# A nanobody against a MerR-type helix-turn-helix domain

The surface this nanobody covered was formed by two helical stretches of the target and their adjoining loops, a mix of aromatic and aliphatic side chains with polar ones among them. The target was the HTH merR-type domain-containing protein of Salipiger pallidus. All structures and binding effects described here were computed, and none was measured.

Target sequence: MIAPATPTERYQTISKVAEQLQYPPHILRFWESKFPFLTPVQRAGGRRYYRREDIALLQVVAYLLHEKGPTLKAVQSRYKDLGKRNFLR

Starting nanobody: EVQLQESGGGLVQAGGSLRLSCAASGSIANAAILGWYRQAPGKQREVVAVIYSRGSTDYVDSVKGRFTISRDNAKNTVYLQMNSLKPEDTAVYYCNVFTRGGTPYEEWGKGTLVTVSS

The predicted pose of the binder on its target:
């Protein structure tokens, strides 16, 4: 259970993440539906919250899709082959 | 600012095909994401297909193998080829362009209705 009122602000809303990454929220949600390793915390009402590592994963996904041109399947395969730590490198 | 206009919608029987076009008033060559979305009556708008800036494509699972998104930068046009249409594909289809950079922006078309009868 992770509440939005945590004292450290370790979690950000989809709106803030979308602004930070410069992608629309609906694209972030689409990526989450395609990449099982993207698992942000959901609260009552379905609102999504993102930890620092979730944001980092989204940044790597965006880089690979925008700069390298792989399919979503290729990005997922890279994650499976490398693991979370090495994928973020 | 780019304006988008969809065309090619209509009534088609299940199993049939349609090709949607989305004409842009300006260049789409630098778009970060070009996409087709749809909204069925009483439902939320959903992603159907996208093209990323380097040319890779993605689709919602329900249309994979049946729909193909493509682009023609010289004509500033995005296409959606829809084959093996099902009644569940009935919706208003919208074109979308998203551009990143200093001031990111997003633009939507007005939509084109696709009705698939069984």
């Amino acid at each position: 259970m992770i509440a939005p009122a945590t004292p450290t602000e370790r979690y950000q809303t989809i709106s803030k993440v979308a602004e930070q990454l410069q992608y629309p929220p609906h694209i972030l949600r689409f990526w989450e539906s395609k990449f099982p390793f993207l698992t942000p915390v959901q609260r009552a009402g379905g609102r999504r919250y993102y930890r620092r590592e979730d944001i980092a994963l989204l940044q790597v996904v965006a880089y690979l899709l925008h700069e390298k041109g792989p399919t979503l399947k290729a990005v997922q395969s890279r994650y499976k082959d490398l693991g979370k730590r090495n994928f973020l490198r | 600012e780019v304006q988008l206009q969809e065309s090619g919608g209509g009534l088609v029987q299940a199993g049939g095909s349609l090709r949607l076009s989305c004409a842009a008033s300006g260049s789409i060559a630098n778009a970060a994401i070009l996409g087709w979305y749809r909204q069925a009556p009483g439902k939320q708008r959903e992603v159907v297909a996208v093209i990323y800036s380097r040319g890779s494509t993605d689709y919602v699972d329900s249309v994979k193998g049946r729909f193909t998104i493509s682009r023609d930068n010289a004509k500033n046009t995005v296409y959606l080829q829809m084959n093996s249409l099902k009644p569940e594909d009935t919706a208003v289809y919208y074109c979308n362009v998203f551009t990143r950079g200093g001031t990111p922006y997003e633009e939507w078309g007005k939509g084109t209705l696709v009705t698939v009868s069984s």

Numbering runs sequentially along each chain rather than by an antibody scheme, and every substitution was in the nanobody.

## CDR3 and the rim around Q22

The first candidate carried T103→G, at a CDR3 threonine with no steady target contact. With it applied, predicted binding was maintained, and the starting design stayed. Glycine made no lasting contact either. Hydrogen bonds from S53 to target H66 and from G101 to target Q22 disappeared, apparently at little cost.

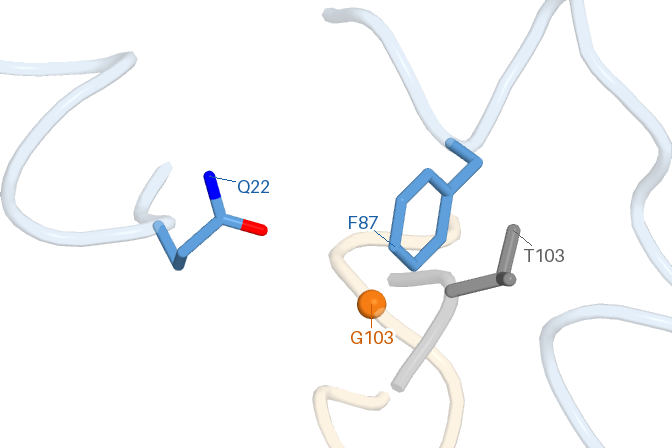
T103→G near target Q22 and F87, with the old binder laid onto the new pose, the old side chain gray, the new one orange and target residues blue. Dashes in these pictures mark polar contacts in a single prediction; the text follows the consensus of the predictions, so the two can differ.

Next, A29→S changed a CDR1 residue that did not engage the target, and R100→K replaced an arginine that hydrogen-bonded to the backbone of target L21 and Q22 and lay against Y23. Together they appeared binding-neutral in the model and were not kept. Lysine held on to L21 and Y23, suggesting that another long, positive side chain could do much of the same job.

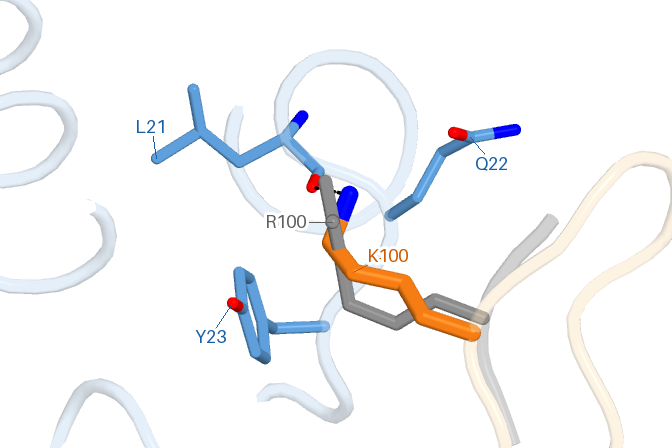
R100→K with target L21, Q22 and Y23.

## The flanks of the site

The following candidate combined S56→T, D58→A and Y105→R. S56 had grazed target G69, P70 and T71, D58 had rested on target F30 and L72, and Y105 had no stable contact. This variant was predicted to be a better binder and became the best design so far. T56 hydrogen-bonded to the backbone of G69 and P70 and leaned on P70 and T71, while A58 kept the aspartate's neighbors and R105 stayed free. Anchoring the loop and removing a charge from a hydrophobic patch could both have helped, but neither was tested alone.

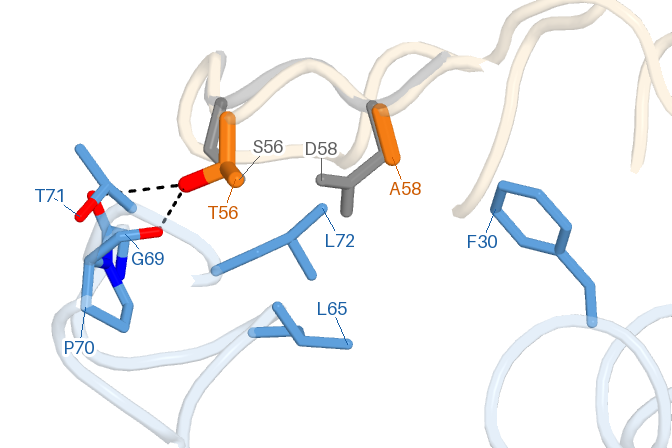
S56→T and D58→A with target F30, L65 and G69 through L72.

R100→Y then put an aromatic ring in place of the arginine bonded to the target's L21 and Q22 backbone. What it did to predicted binding was reduce it sharply, and it was dropped. The complex could not be modelled reliably. A rigid ring probably could not reach those backbone groups as arginine or lysine did.

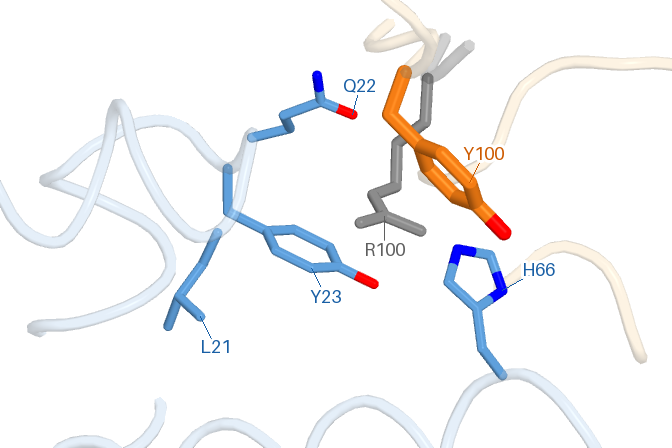
R100→Y with target L21, Q22, Y23 and H66.

In CDR2, Y52→N, R54→S and T57→L came together. Y52 had hydrogen-bonded to target W31 and contacted L65 and H66, R54 had bonded to the backbone of target E67, and T57 had brushed target L72. Predicted affinity fell steeply, and the set was discarded. No trustworthy pose emerged. Shortening two contacting side chains was a plausible cause, though this candidate could not apportion the loss.

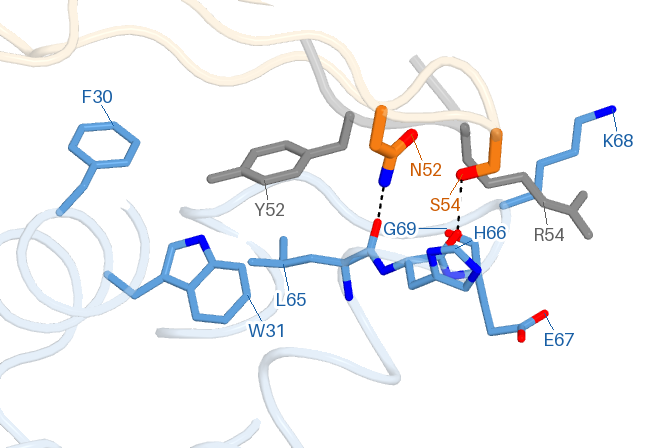
Y52→N and R54→S with target F30, W31 and L65 through G69.

A29→S returned alone, at the CDR1 position that lay clear of the target. With it applied, modelled binding was unchanged, and alanine stayed. Serine was equally out of reach, which presumably explained the indifference.

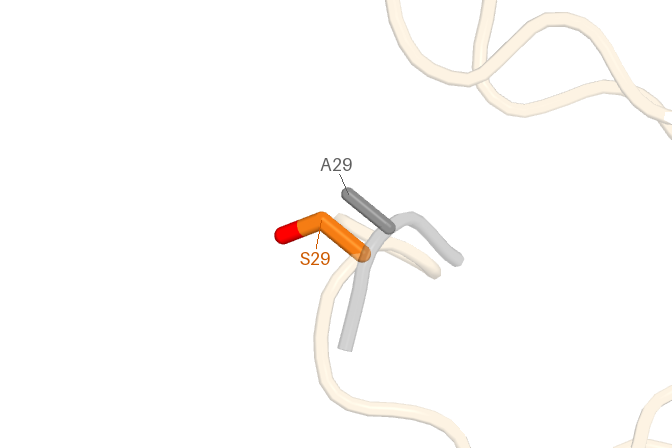
A29→S, with no target residue close enough to be drawn.

## The tip of CDR3

G101→K and G102→P replaced a glycine whose backbone hydrogen-bonded to target Q22 and another that only skimmed that residue. Taken as a pair, they appeared to favor binding in the model, and both entered the best design so far. Neither new residue held a target contact, so the contacts did not explain the gain. Exchanging two flexible glycines, one for proline, may have stiffened the loop in a useful shape.

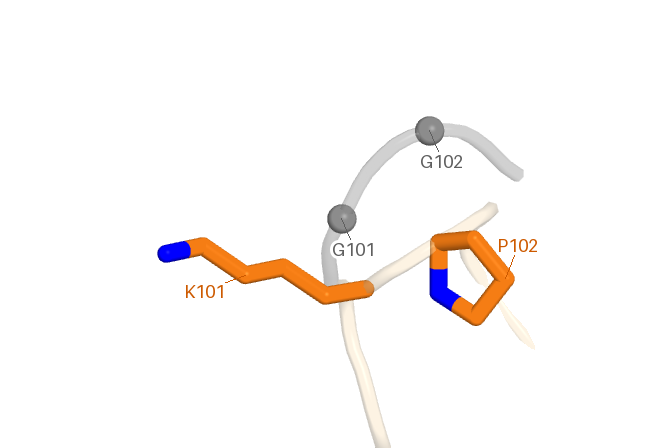
G101→K and G102→P, with no target residue close enough to be drawn.

R100→S shortened the arginine that still reached target L21, Q22 and Y23. The variant was a worse predicted binder and was set aside. Serine made no steady contact, and a new one between R54 and target K68 did not compensate. Alongside lysine and tyrosine, this suggested that the position needed a long, flexible hydrogen-bond donor.

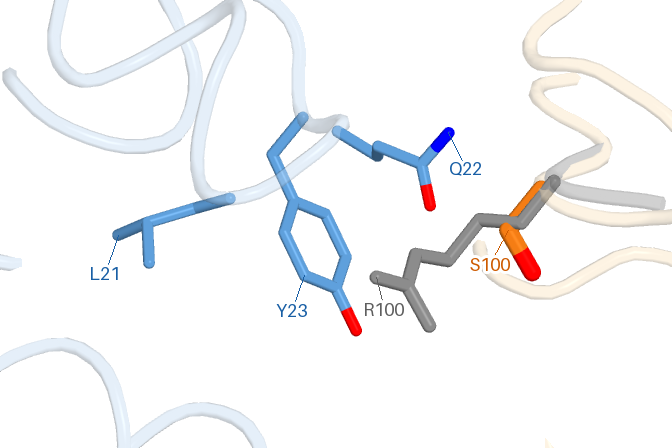
R100→S with target L21, Q22 and Y23.

P104→Q changed a proline that sat against target Q22. It did essentially nothing to predicted binding, so proline remained. Glutamine met the same residue, implying that this contact did not depend on the proline ring.

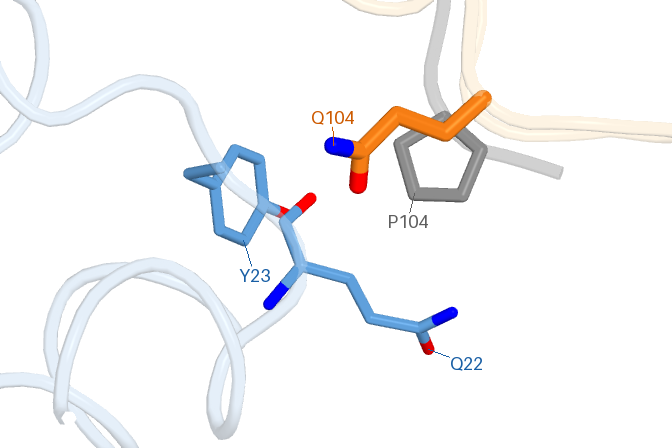
P104→Q with target Q22 and Y23.

## CDR2 against W31 and H66

S53→Y enlarged a serine that by now only grazed target H66. Predicted affinity increased greatly, and this became the best design so far. The tyrosine settled against H66 as Y52 and R54 left it, and R54 picked up target K68. An aromatic ring likely gave the histidine a much broader surface to rest on than serine could.

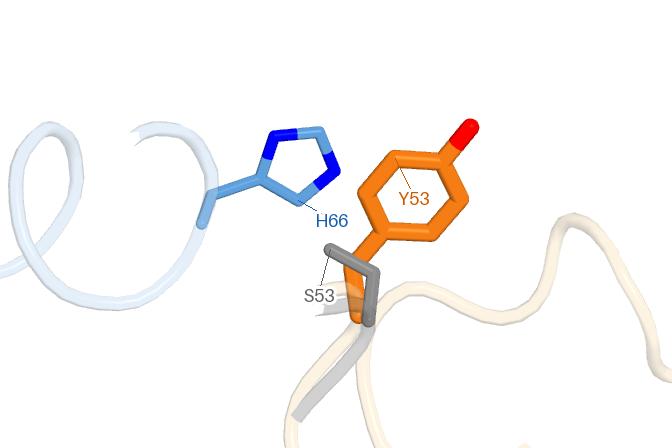
S53→Y with target H66.

The next candidate joined Y52→M, T56→I and R100→S, at residues hydrogen-bonded respectively to target W31, the G69 and P70 backbone, and the L21 and Q22 backbone. With these applied, predicted binding was severely reduced, and none was kept. The model found no dependable arrangement. R100→S had already been costly alone, and losing the hydroxyls at 52 and 56 may have compounded that.

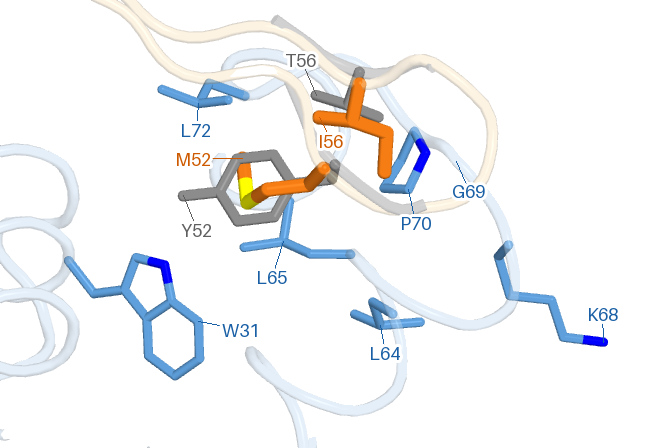
Y52→M and T56→I, laid onto the earlier design's pose, with target W31, L65, G69, P70 and L72.

Y53→S and R54→H altered the tyrosine on target H66 and the arginine that bonded to the E67 backbone and ran along K68 and G69. Together they appeared to disfavor modelled binding strongly and were rejected. S53 hardly reached H66, H54 bonded to the H66 backbone instead, and Y52 no longer lay against W31. Undoing the earlier tyrosine gain might have sufficed, leaving the histidine's share unknown.

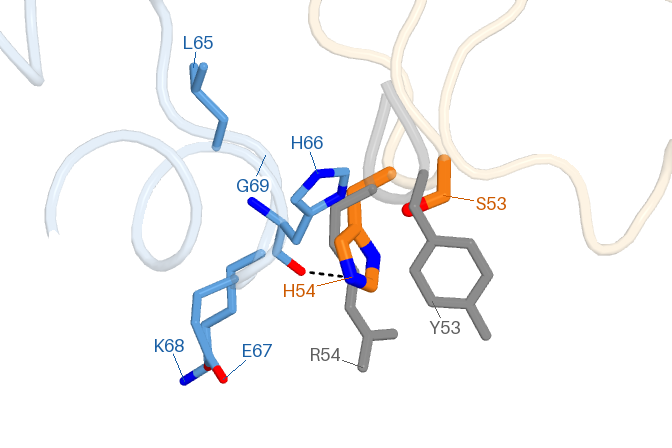
Y53→S and R54→H with target L65 through G69.

Y52→N was then tried alone, replacing the ring that contacted target W31 and L65 and hydrogen-bonded to W31. The variant was predicted to be a far worse binder, and tyrosine stayed. No credible complex was obtained. Asparagine can form hydrogen bonds, but it probably lacked the reach and nonpolar surface for this spot.

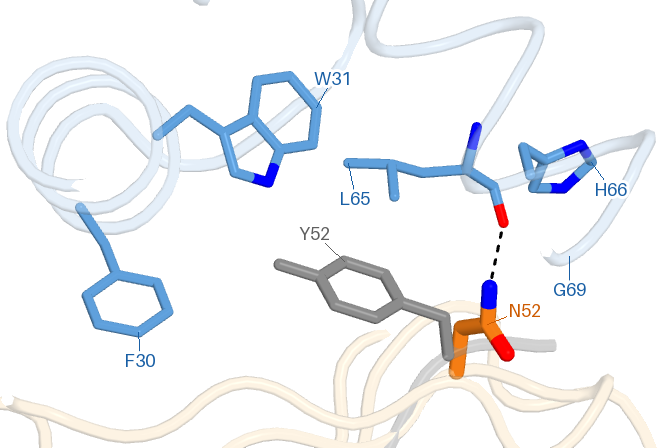
Y52→N with target F30, W31, L65, H66 and G69.

Y52→G removed that same side chain from target W31 and L65 entirely. This cut predicted binding drastically and was not adopted. Again the pose was uncertain, consistent with the tyrosine serving as an anchor.

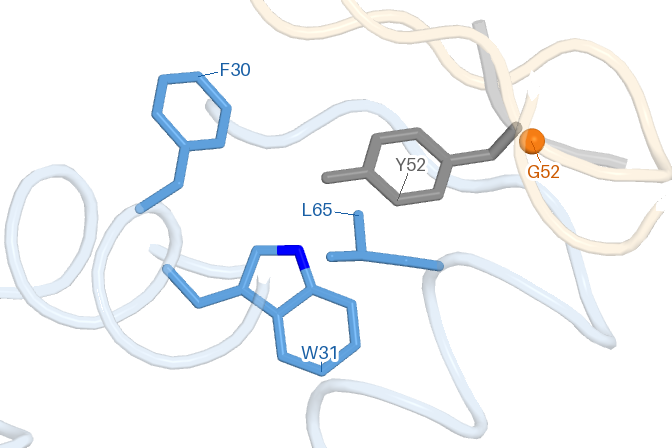
Y52→G with target F30, W31 and L65.

Y52→F, Y53→D and Y59→F changed three tyrosines: the one bonded to target W31, the one on target H66, and one whose backbone bonded to target K34. Predicted affinity decreased sharply, and the best design so far stood. F52 stayed against W31 and L65 without the hydrogen bond, D53 hydrogen-bonded to H66, and F59 kept its backbone bond, while R54 moved from K68 and G69 to H66. The missing hydroxyl at 52 or ring at 53 could have been responsible, but their effects were not separated.

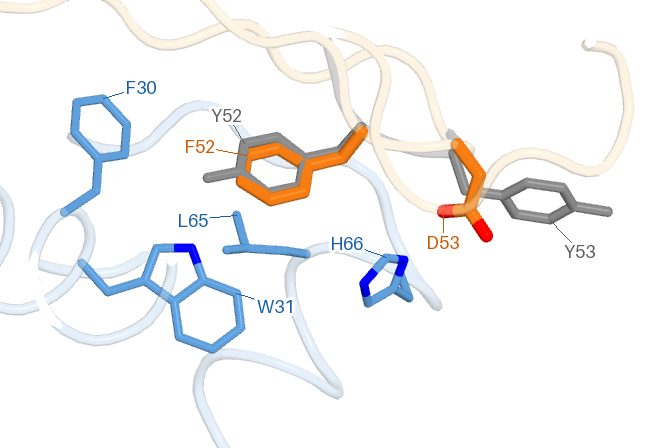
Y52→F and Y53→D with target F30, W31, L65 and H66.

## The hydrophobic surface around I27 and F30

I33→L swapped the CDR1 isoleucine lying against target Y23 and I27 for its isomer. With it applied, predicted binding was reduced, and isoleucine was retained. Leucine touched the same residues, so the contacts offered no explanation. Isoleucine's branching may simply have fitted better.

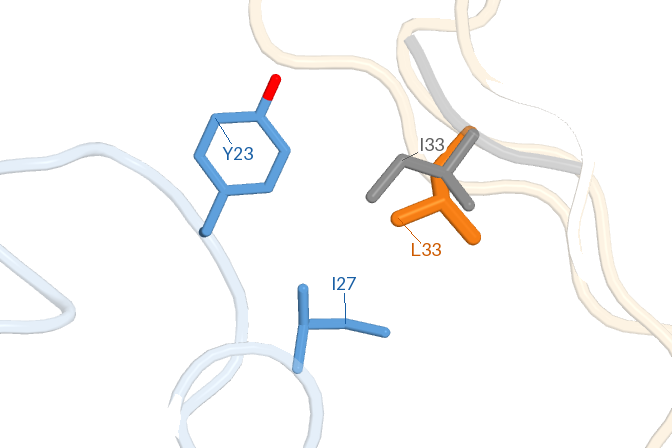
I33→L with target Y23 and I27.

T56→G and A58→L changed the threonine bonded to the target's G69 and P70 backbone and the alanine on target F30 and L72. The pair appeared to disfavor binding heavily in the model and was not carried forward. G56 scarcely met the loop and R54 lost G69, although L58 additionally reached target F35 and L65. Lost hydrogen bonds, crowding by leucine, or both could have outweighed that wider contact.

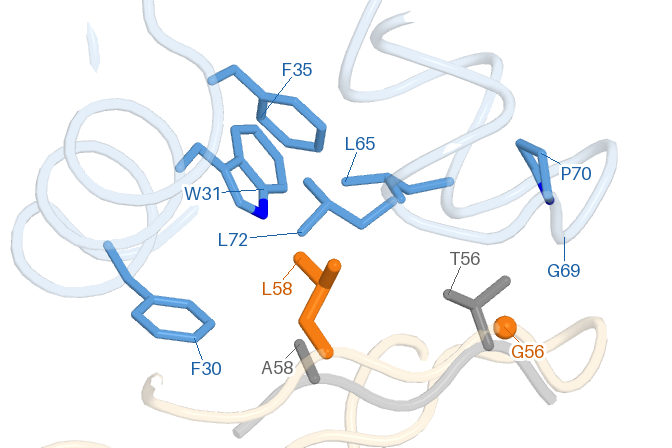
T56→G and A58→L with target F30, W31, F35, L65, G69, P70 and L72.

## What the target wants from a binder

The best design overall carried S53→Y, S56→T, D58→A, G101→K, G102→P and Y105→R. It was predicted to bind far better than the starting nanobody, with a confidently modelled interface.

Final nanobody: EVQLQESGGGLVQAGGSLRLSCAASGSIANAAILGWYRQAPGKQREVVAVIYYRGTTAYVDSVKGRFTISRDNAKNTVYLQMNSLKPEDTAVYYCNVFTRKPTPREEWGKGTLVTVSS

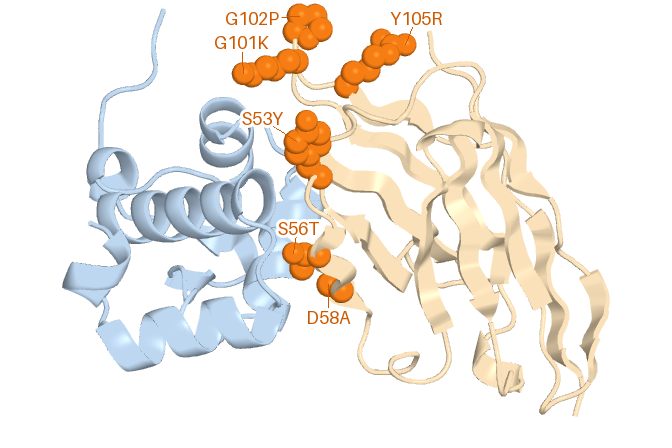
The whole final complex, with the target pale blue, the binder pale orange and side chains that differ from the start as orange spheres.

The predictions favored an interface built around CDR2, with tyrosine at 52 against target W31 and L65 and another at 53 against target H66. They also favored a long, positive donor at 100 for the target backbone around L21, and isoleucine at 33 against target Y23 and I27. Threonine at 56 for the target's G69–P70 backbone, a small nonpolar residue at 58, and lysine and proline at 101 and 102 were supported only in combination. R54 accompanied every improvement but was never changed alone, and the salt bridge from D61 to target K34 and hydrogen bond from E106 to target H26 went untested.

Positions 29, 103 and 104 tolerated the changes tried. The predictions argued against shrinking Y52 or Y53, putting serine or tyrosine at 100, and assuming that a wider set of contacts means tighter binding.